Designing a nanobody against an Alloprevotella DNA alkylation repair enzyme

The target is a DNA alkylation repair enzyme from Alloprevotella, possibly a single domain of it: MEITAIRAHLEGLKDPHLAQFSSGLLPGLTRPILGVRTPQLRTFAKTLAKTDWRDTLVELTAETYEELLLEGLIIAYAATTREERFALVSGFVPKIDNWAVCDTFCNSLKSFRRYGAAGWEFVLPYIRSSVVYEQRFGIVMGLSHYVTADYIDAFLAEISALRPLGHYGAMAAGWALCECFVKFPDQTYPLLIDGKLPLASLKKARQKILESLRPSAAWKARIRSIAIT

The starting nanobody, numbered sequentially along its chain: QVQLVESGGGLVQAGGSLRLSCAASGITVSTAEMGWYRQAPGKERELVAGITAFDGDTYYADSVKGRFTISRDNAKNTVYLQMNSLKPEDTAVYYCAAHRAYGGSGLYWGQGTQVTVSS

In silico complex, binder last:
């Protein structure tokens, strides 16, 4: 689809009130926001992914938040080989400039649940990255697709060893520890109390676990007693 | 600013049904962990039902399994609790809860809606 048709479609869906709300959630973002609701973007991306999506990706210029997210969603939804998807993901991740695009992109990459070890090896360098949104991408890919019996020990080892980069890195690490705790409390809890986690990761993990609806009251009482001083 | 507005509470006879609604603003229900809690007089607030962010997996307190169903409508940004086969022990104030699981932090509460089940 040509860029003028894509932009005309997005213009027809925009909501200035939502644009203002979304801007408040994304402090420091300089990319303009139109205010298109995520379900409408997903529906449009699914339609585009069934056509000449490679040509559509060439047309997209990421001028707005919605164009950037649409590019990511097409990459996630397109029917293609693992190798081509890895190449497309590698090209997209450097463009990520906000948590909303990062997390929505990661959640949409459900194909990684089928890639097993190859997908894990693809994600691993991102977890170890010194670039904030590359690190966040790696952590959120891990928590979205690799909190499983086969990968829990490897993922916990990576979260424990990483140095979280700023606010968004620490939030991602804490969120990842929360997901690991919910699904694998026996493997995860010892890491929360052994004193070896970066303080920023531990603080965010404790906060996320206490705010989550899924942990039991008994577990929350134990988590609440963890010293953070 | 996150706001959660519950509706649909009221007085109902035992064995009856009610549907609670939670209209959310300032948070997207599809990317949040959403749930319903209840608090009976003199008791602690307890989880009734929850629905996970994105995947939408549901979970329930044992006391309501098979009788209550949580659901969400992403287009309306609304979460529902269908309560069937109501018992007097279900009498409580019911609260909508939202945990911003993706892209932030925070646990947010509605003001609550009263459900009263008469015998």
């Amino acid at each position: 689809m040509e860029i003028t048709a894509i932009r005309a479609h997005l213009e027809g869906l925009k909501d200035p009130h939502l644009a203002q709300f979304s801007s408040g959630l994304l402090p420091g973002l300089t990319r303009p926001i139109l205010g298109v609701r995520t379900p409408q973007l997903r529906t449009f991306a699914k339609t585009l992914a069934k056509t000449d999506w490679r040509d559509t990706l060439v047309e997209l210029t990421a001028e707005t938040y919605e164009e950037l997210l649409l590019e990511g969603l097409i990459i996630a939804y397109a029917a293609t080989t693992r190798e081509e998807r890895f190449a497309l993901v590698s090209g997209f991740v450097p463009k990520i400039d906000n948590w909303a695009v990062c997390d929505t992109f990661c959640n949409s990459l459900k194909s990684f649940r089928r890639y097993g070890a190859a997908g894990w090896e693809f994600v691993l360098p991102y977890i170890r990255s010194s670039v904030v949104y590359e690190q966040r991408f790696g952590i959120v890919m891990g928590l979205s697709h690799y909190v499983t019996a086969d990968y829990i020990d490897a993922f916990l080892a990576e979260i424990s060893a990483l140095r979280p980069l700023g606010h968004y890195g620490a939030m991602a690490a804490g969120w990842a520890l929360c997901e690991c705790f919910v699904k694998f409390p026996d493997q995860t809890y010892p890491l929360l109390i052994d004193g070896k986690l970066p303080l920023a990761s531990l603080k965010k993990a404790r906060q996320k676990i206490l705010e989550s609806l899924r942990p039991s009251a008994a577990w929350k009482a134990r988590i609440r007693s963890i010293a953070i001083t | 600013q996150v706001q959660l507005v519950e509706s649909g509470g009221g007085l109902v006879q035992a064995g009856g049904s009610l549907r609670l609604s939670c209209a959310a603003s300032g948070i997207t229900v599809s990317t949040a962990e959403m749930g319903w809690y209840r608090q009976a007089p003199g008791k602690e607030r307890e989880l009734v039902a929850g629905i996970t962010a994105f995947d939408g997996d549901t979970y329930y307190a044992d006391s309501v399994k098979g009788r209550f169903t949580i659901s969400r409508d992403n287009a309306k940004n609304t979460v529902y609790l269908q309560m069937n086969s109501l018992k007097p022990e279900d009498t409580a104030v019911y609260y909508c809860a939202a945990h911003r699981a993706y892209g932030g932090s925070g646990l947010y509460w509605g003001q609550g809606t009263q459900v009263t089940v008469s015998s």

All structures and changes in binding described here come from computation, not measurement.

Problem: What does p.Phe54Leu + p.Ser105Asp + p.Leu107Glu, spanning CDR2 and CDR3, do to the starting design?

Solution: The variant ranks worse and cannot be placed reliably on the target. Originally, binder Phe54 rests against target Asn107, Ser105 hydrogen-bonds to target Gln207, and Leu107 lies against target Glu211. An acid beside Glu211 might be repelled, but the three replacements cannot be judged separately.

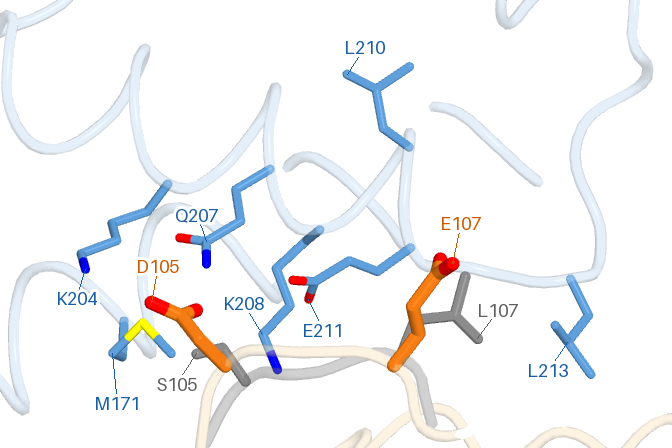
Replacements p.Ser105Asp and p.Leu107Glu, laid onto the earlier pose near target Gln207 and Glu211, with old side chains gray, new ones orange and target residues blue. In every panel, a dashed line is a polar contact in that particular model; a bond that most other predictions lack is treated as absent in the text.

Problem: How does p.His99Arg in CDR3 fare?

Solution: The modelled interaction gets weaker. Binder His99 sits against target Glu211 and Ser212, whereas the arginine variant has no dependable pose. A positive charge might seem to suit Glu211, and the contacts do not explain why it fails to help in this setting.

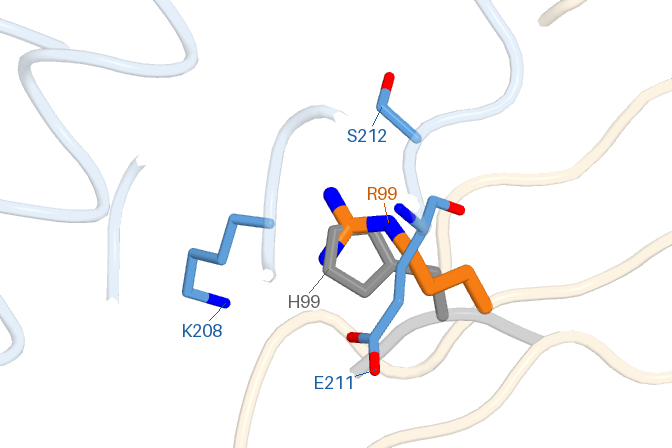
Replacement p.His99Arg near target Lys208, Glu211 and Ser212.

Problem: What about p.His99Tyr?

Solution: This also ranks worse than the starting design. Its placement is uncertain, so it is unclear whether the larger, rigid ring can keep histidine's contacts with target Glu211 and Ser212.

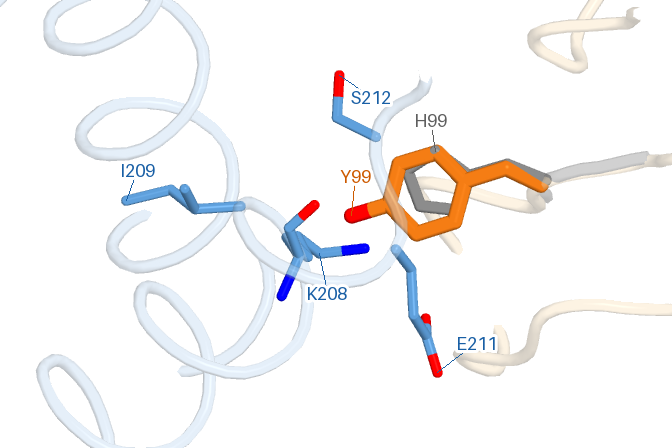
Replacement p.His99Tyr near target Lys208, Glu211 and Ser212.

Problem: What follows from p.His99Asn?

Solution: The modelled interaction gets much stronger, and this becomes the best design so far. Binder Asn99 still rests against target Glu211 but gives up the contact with Ser212. A polar side chain without a ring may settle more easily here, though the contacts alone do not account for so large a gain.

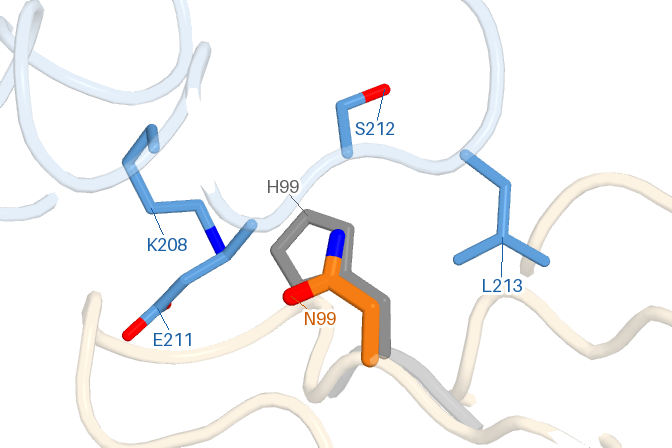
Replacement p.His99Asn beside target Glu211, Ser212 and Leu213.

Problem: What is the effect of p.Gly26Ala in CDR1?

Solution: The ranking is essentially unchanged, and glycine stays. Binder Gly26 only grazes target Phe21, while alanine's methyl group nestles against it. That small nonpolar contact apparently adds little.

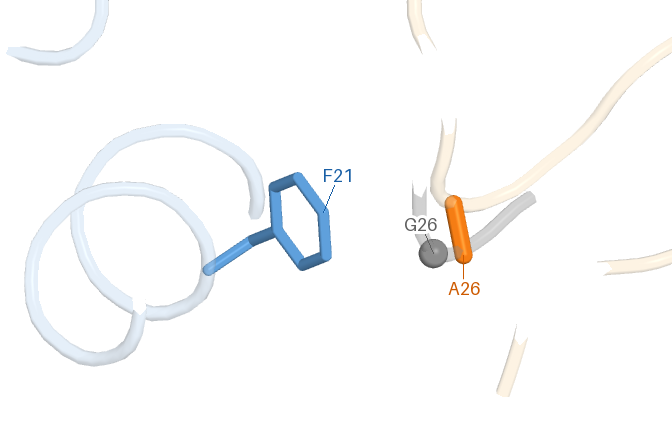
Replacement p.Gly26Ala beside target Phe21.

Problem: How does CDR3 respond to p.Ala101Phe?

Solution: The variant ranks far worse than the best design so far. The backbone of binder Ala101 hydrogen-bonds to target Lys208. Phenylalanine loses that bond and instead leans on target Trp175 and Lys208, while binder Thr52 gains contact with target Arg214. The bulky ring probably displaces the loop's backbone, at a cost the extra packing cannot repay.

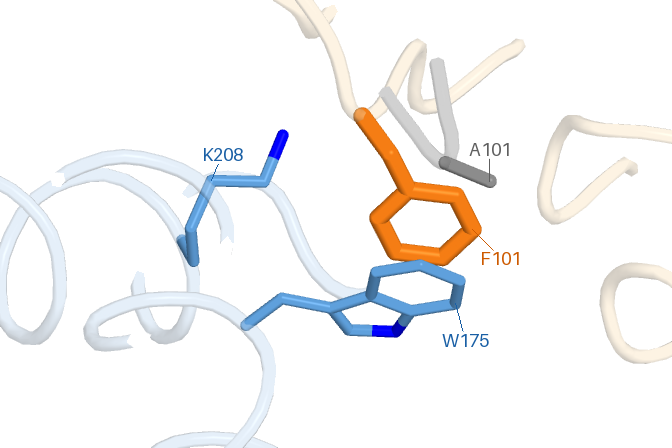
Replacement p.Ala101Phe beside target Trp175 and Lys208.

Problem: What happens one position along, with p.Tyr102Glu?

Solution: The modelled interaction gets weaker. In the best design so far, binder Tyr102 lies against target Trp99. Glutamate touches Trp99, Asp103 and Trp175, but brings its negative charge close to that of Asp103. Repulsion and the loss of an aromatic ring are plausible causes.

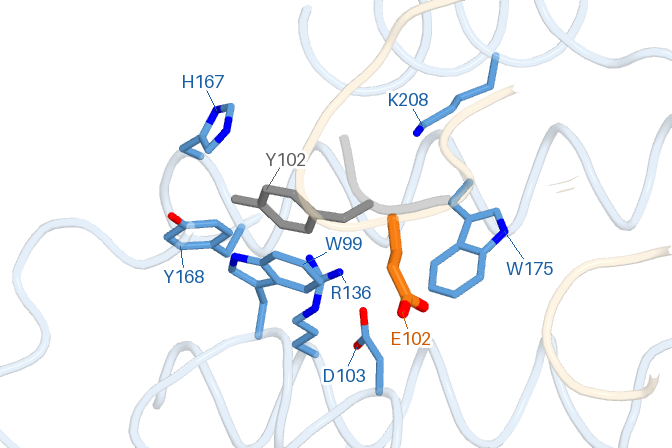
Replacement p.Tyr102Glu among target Trp99, Asp103 and Trp175.

Problem: What comes of p.Gly106Lys, further along CDR3?

Solution: The variant ranks much worse, with no trustworthy pose. Binder Gly106 hydrogen-bonds to target Glu211 through its backbone. Although lysine is opposite in charge to Glu211, this close approach may depend on glycine's small size or flexibility.

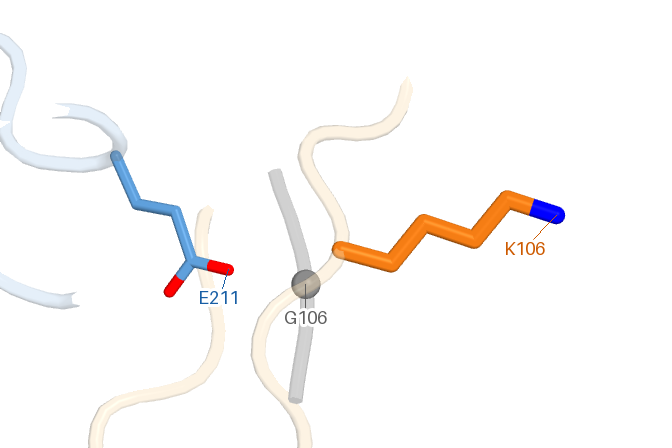
Replacement p.Gly106Lys near target Glu211.

Problem: How does p.Gly35Glu, at the end of CDR1, compare?

Solution: The modelled interaction gets far weaker, and the binder's position becomes uncertain. Binder Gly35 just brushes target Leu213. A charged side chain probably crowds the space this hydrophobic residue occupies.

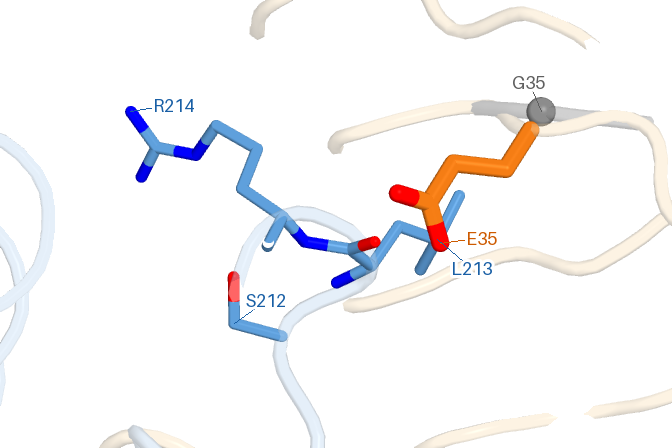
Replacement p.Gly35Glu, laid onto the earlier pose near target Ser212, Leu213 and Arg214.

Problem: What does p.Thr52Asp in CDR2 bring?

Solution: The variant ranks far better and takes over as the best design so far, carrying both Asp52 and Asn99. Binder Thr52 hardly reaches target Arg214, whereas aspartate forms a salt bridge with target Lys183, despite lying near the like-charged Glu179.

The pose also shifts. Binder Phe54 leaves target Asn107, settles against Leu143 and makes a backbone hydrogen bond to Arg113. Binder Glu33 loses its hydrogen bond to target Ser212 and its salt bridge with Arg214, but gains a hydrogen bond to the Arg214 backbone. The benefit may come from this rearrangement as much as from the new charge pair.

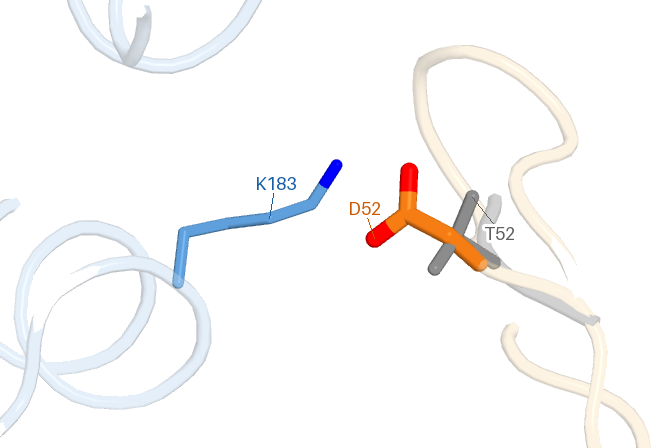
Replacement p.Thr52Asp beside target Lys183, with the old binder laid onto the new pose.

Problem: What results from p.Thr31Asn + p.Met34Val + p.Phe54Thr, across CDR1 and CDR2?

Solution: The modelled interaction stays about level, so none of these is kept. Binder Asn31 hydrogen-bonds to target Asn107, which threonine only skims. Val34, like methionine, scarcely meets target Leu213. Thr54 keeps the backbone bond to target Arg113 and the contact with Glu179, but trades Leu143 and Trp175 for Ser144.

Elsewhere, binder Glu33 meets target Ser212, Tyr37 bonds to the target Leu213 backbone, and Asp52 pairs with target Arg214. Polar gains may be offsetting lost hydrophobic packing.

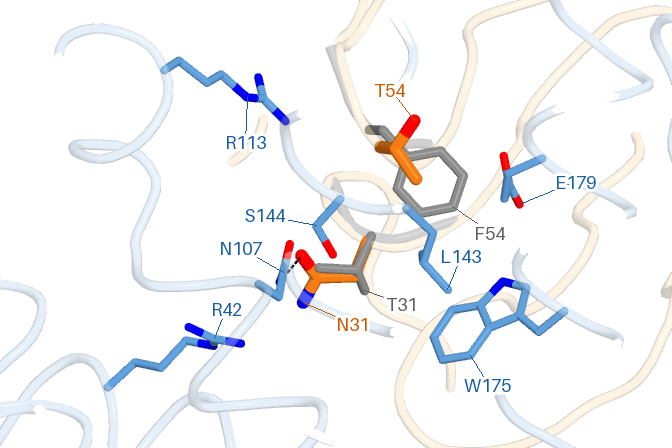
Replacements p.Phe54Thr and p.Thr31Asn near target Asn107, Arg113, Leu143, Ser144 and Glu179.

Problem: Where does p.Thr31Ile + p.Met34Val + p.Asn99Arg, across CDR1 and CDR3, leave the design?

Solution: The modelled interaction gets stronger, and all three enter the best design so far. Binder residues 31 and 34 remain in only faint contact with target Asn107 and Leu213, respectively. Binder Asn99 lies against target Glu211 and Leu213; arginine instead packs against Glu211 and Ser212, hydrogen-bonds to Ser212 and forms a salt bridge with Glu179, though it nears the positive Lys208.

The backbone of binder Ala101 gains hydrogen bonds to target Trp175 and Lys208, and that of Gly104 to Lys208. Binder Asp52 loses its salt bridge with target Lys183, and Phe54 its contact with target Trp175. No single replacement can take the credit. Since Arg99 ranked worse in the starting design, its value probably depends on the shifted pose or the accompanying replacements.

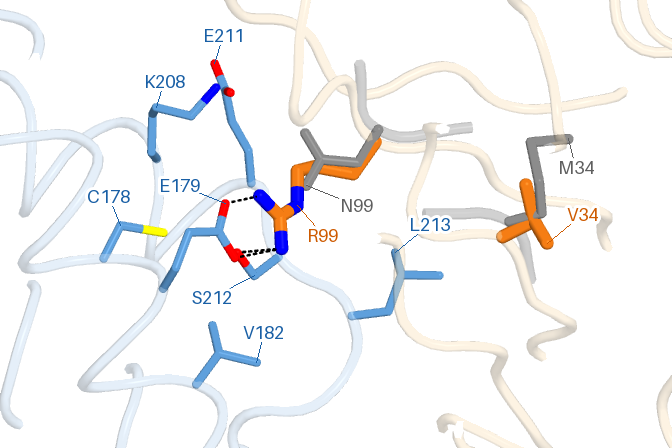
Replacements p.Asn99Arg and p.Met34Val near target Glu179, Lys208, Glu211, Ser212 and Leu213.

Problem: What is the result of p.Glu33Tyr + p.Arg99Tyr + p.Ser105Tyr, in CDR1 and CDR3?

Solution: The variant ranks far worse and finds no convincing pose. It replaces binder Glu33, which bonds to the backbone of target Leu213 and Arg214; Arg99, which pairs with target Glu179; and Ser105, now hydrogen-bonded to target Lys204. Bulky rings may disrupt this polar network, but the blame cannot be apportioned.

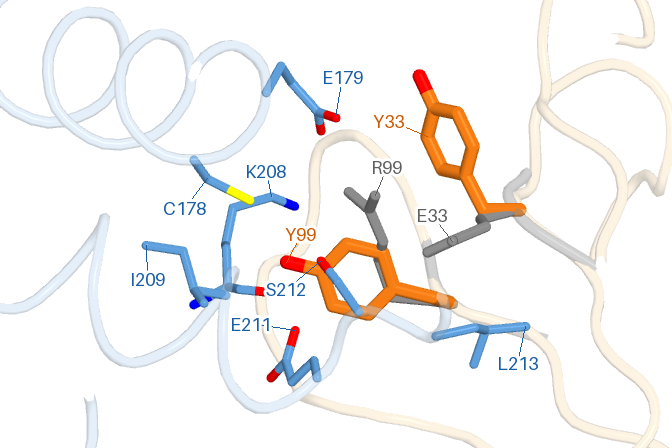
Replacements p.Arg99Tyr and p.Glu33Tyr, laid onto the earlier pose near target Glu179, Ser212 and Leu213.

Problem: How does p.Asp52Leu in CDR2 perform?

Solution: The modelled interaction gets much weaker, so aspartate stays. Binder Asp52 by now only grazes target Lys183, and leucine packs against it. However, the salt bridge from binder Asp57 to target Arg214 disappears, as does the backbone bond from binder Ala101 to target Lys208. Aspartate may support the wider arrangement in a way that neither leucine nor threonine does.

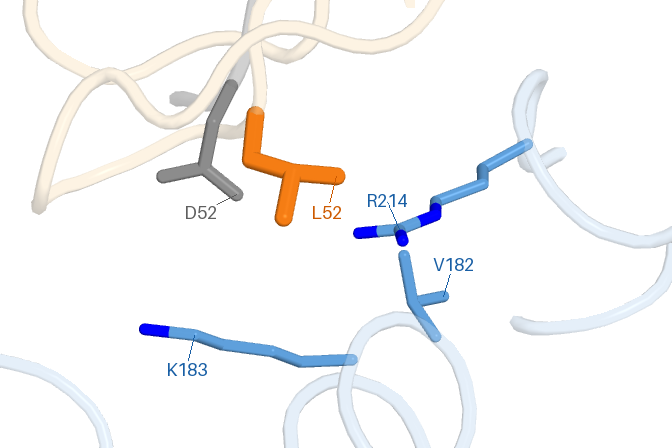
Replacement p.Asp52Leu near target Val182, Lys183 and Arg214.

The best design overall carries p.Thr31Ile + p.Met34Val + p.Thr52Asp + p.His99Arg, ranks far better than the start and has a confidently predicted interface: QVQLVESGGGLVQAGGSLRLSCAASGITVSIAEVGWYRQAPGKERELVAGIDAFDGDTYYADSVKGRFTISRDNAKNTVYLQMNSLKPEDTAVYYCAARRAYGGSGLYWGQGTQVTVSS

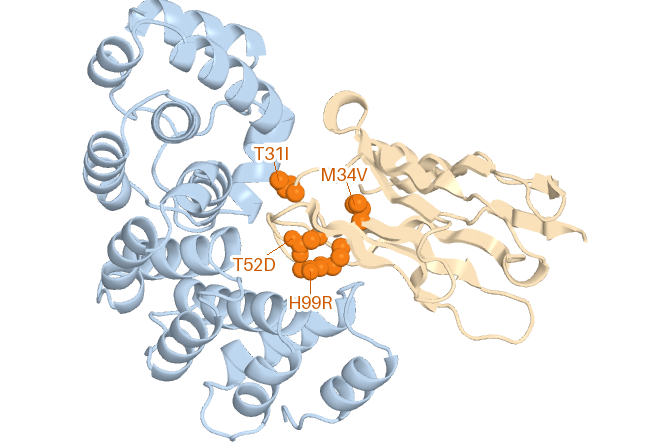
The whole final complex, with the target pale blue, the binder pale orange and side chains that differ from the start shown as orange spheres.

The predictions favor an acidic CDR2 facing this target's basic residues: Asp52, with Asp55 pairing with target Lys183 and Asp57 with target Arg214. Target Leu213 is cradled by binder Glu33, Tyr37, Leu47 and Ala97, and appears to need the room Gly35 leaves. Binder Phe54 covers target Leu143, although a combination containing threonine there does about as well.

In CDR3, the predictions favor small Ala101 and Gly106, whose backbones bond to target Lys208 and Glu211, and aromatic Tyr102 beside target Asp103 and Trp175. Binder position 99 suits asparagine or, in the final setting, arginine reaching target Glu179. The modelled results argue against tyrosine at binder position 99, bulk at 35, 101 or 106, an acid at 102 and leucine at 52, and against trading backbone hydrogen bonds for extra packing.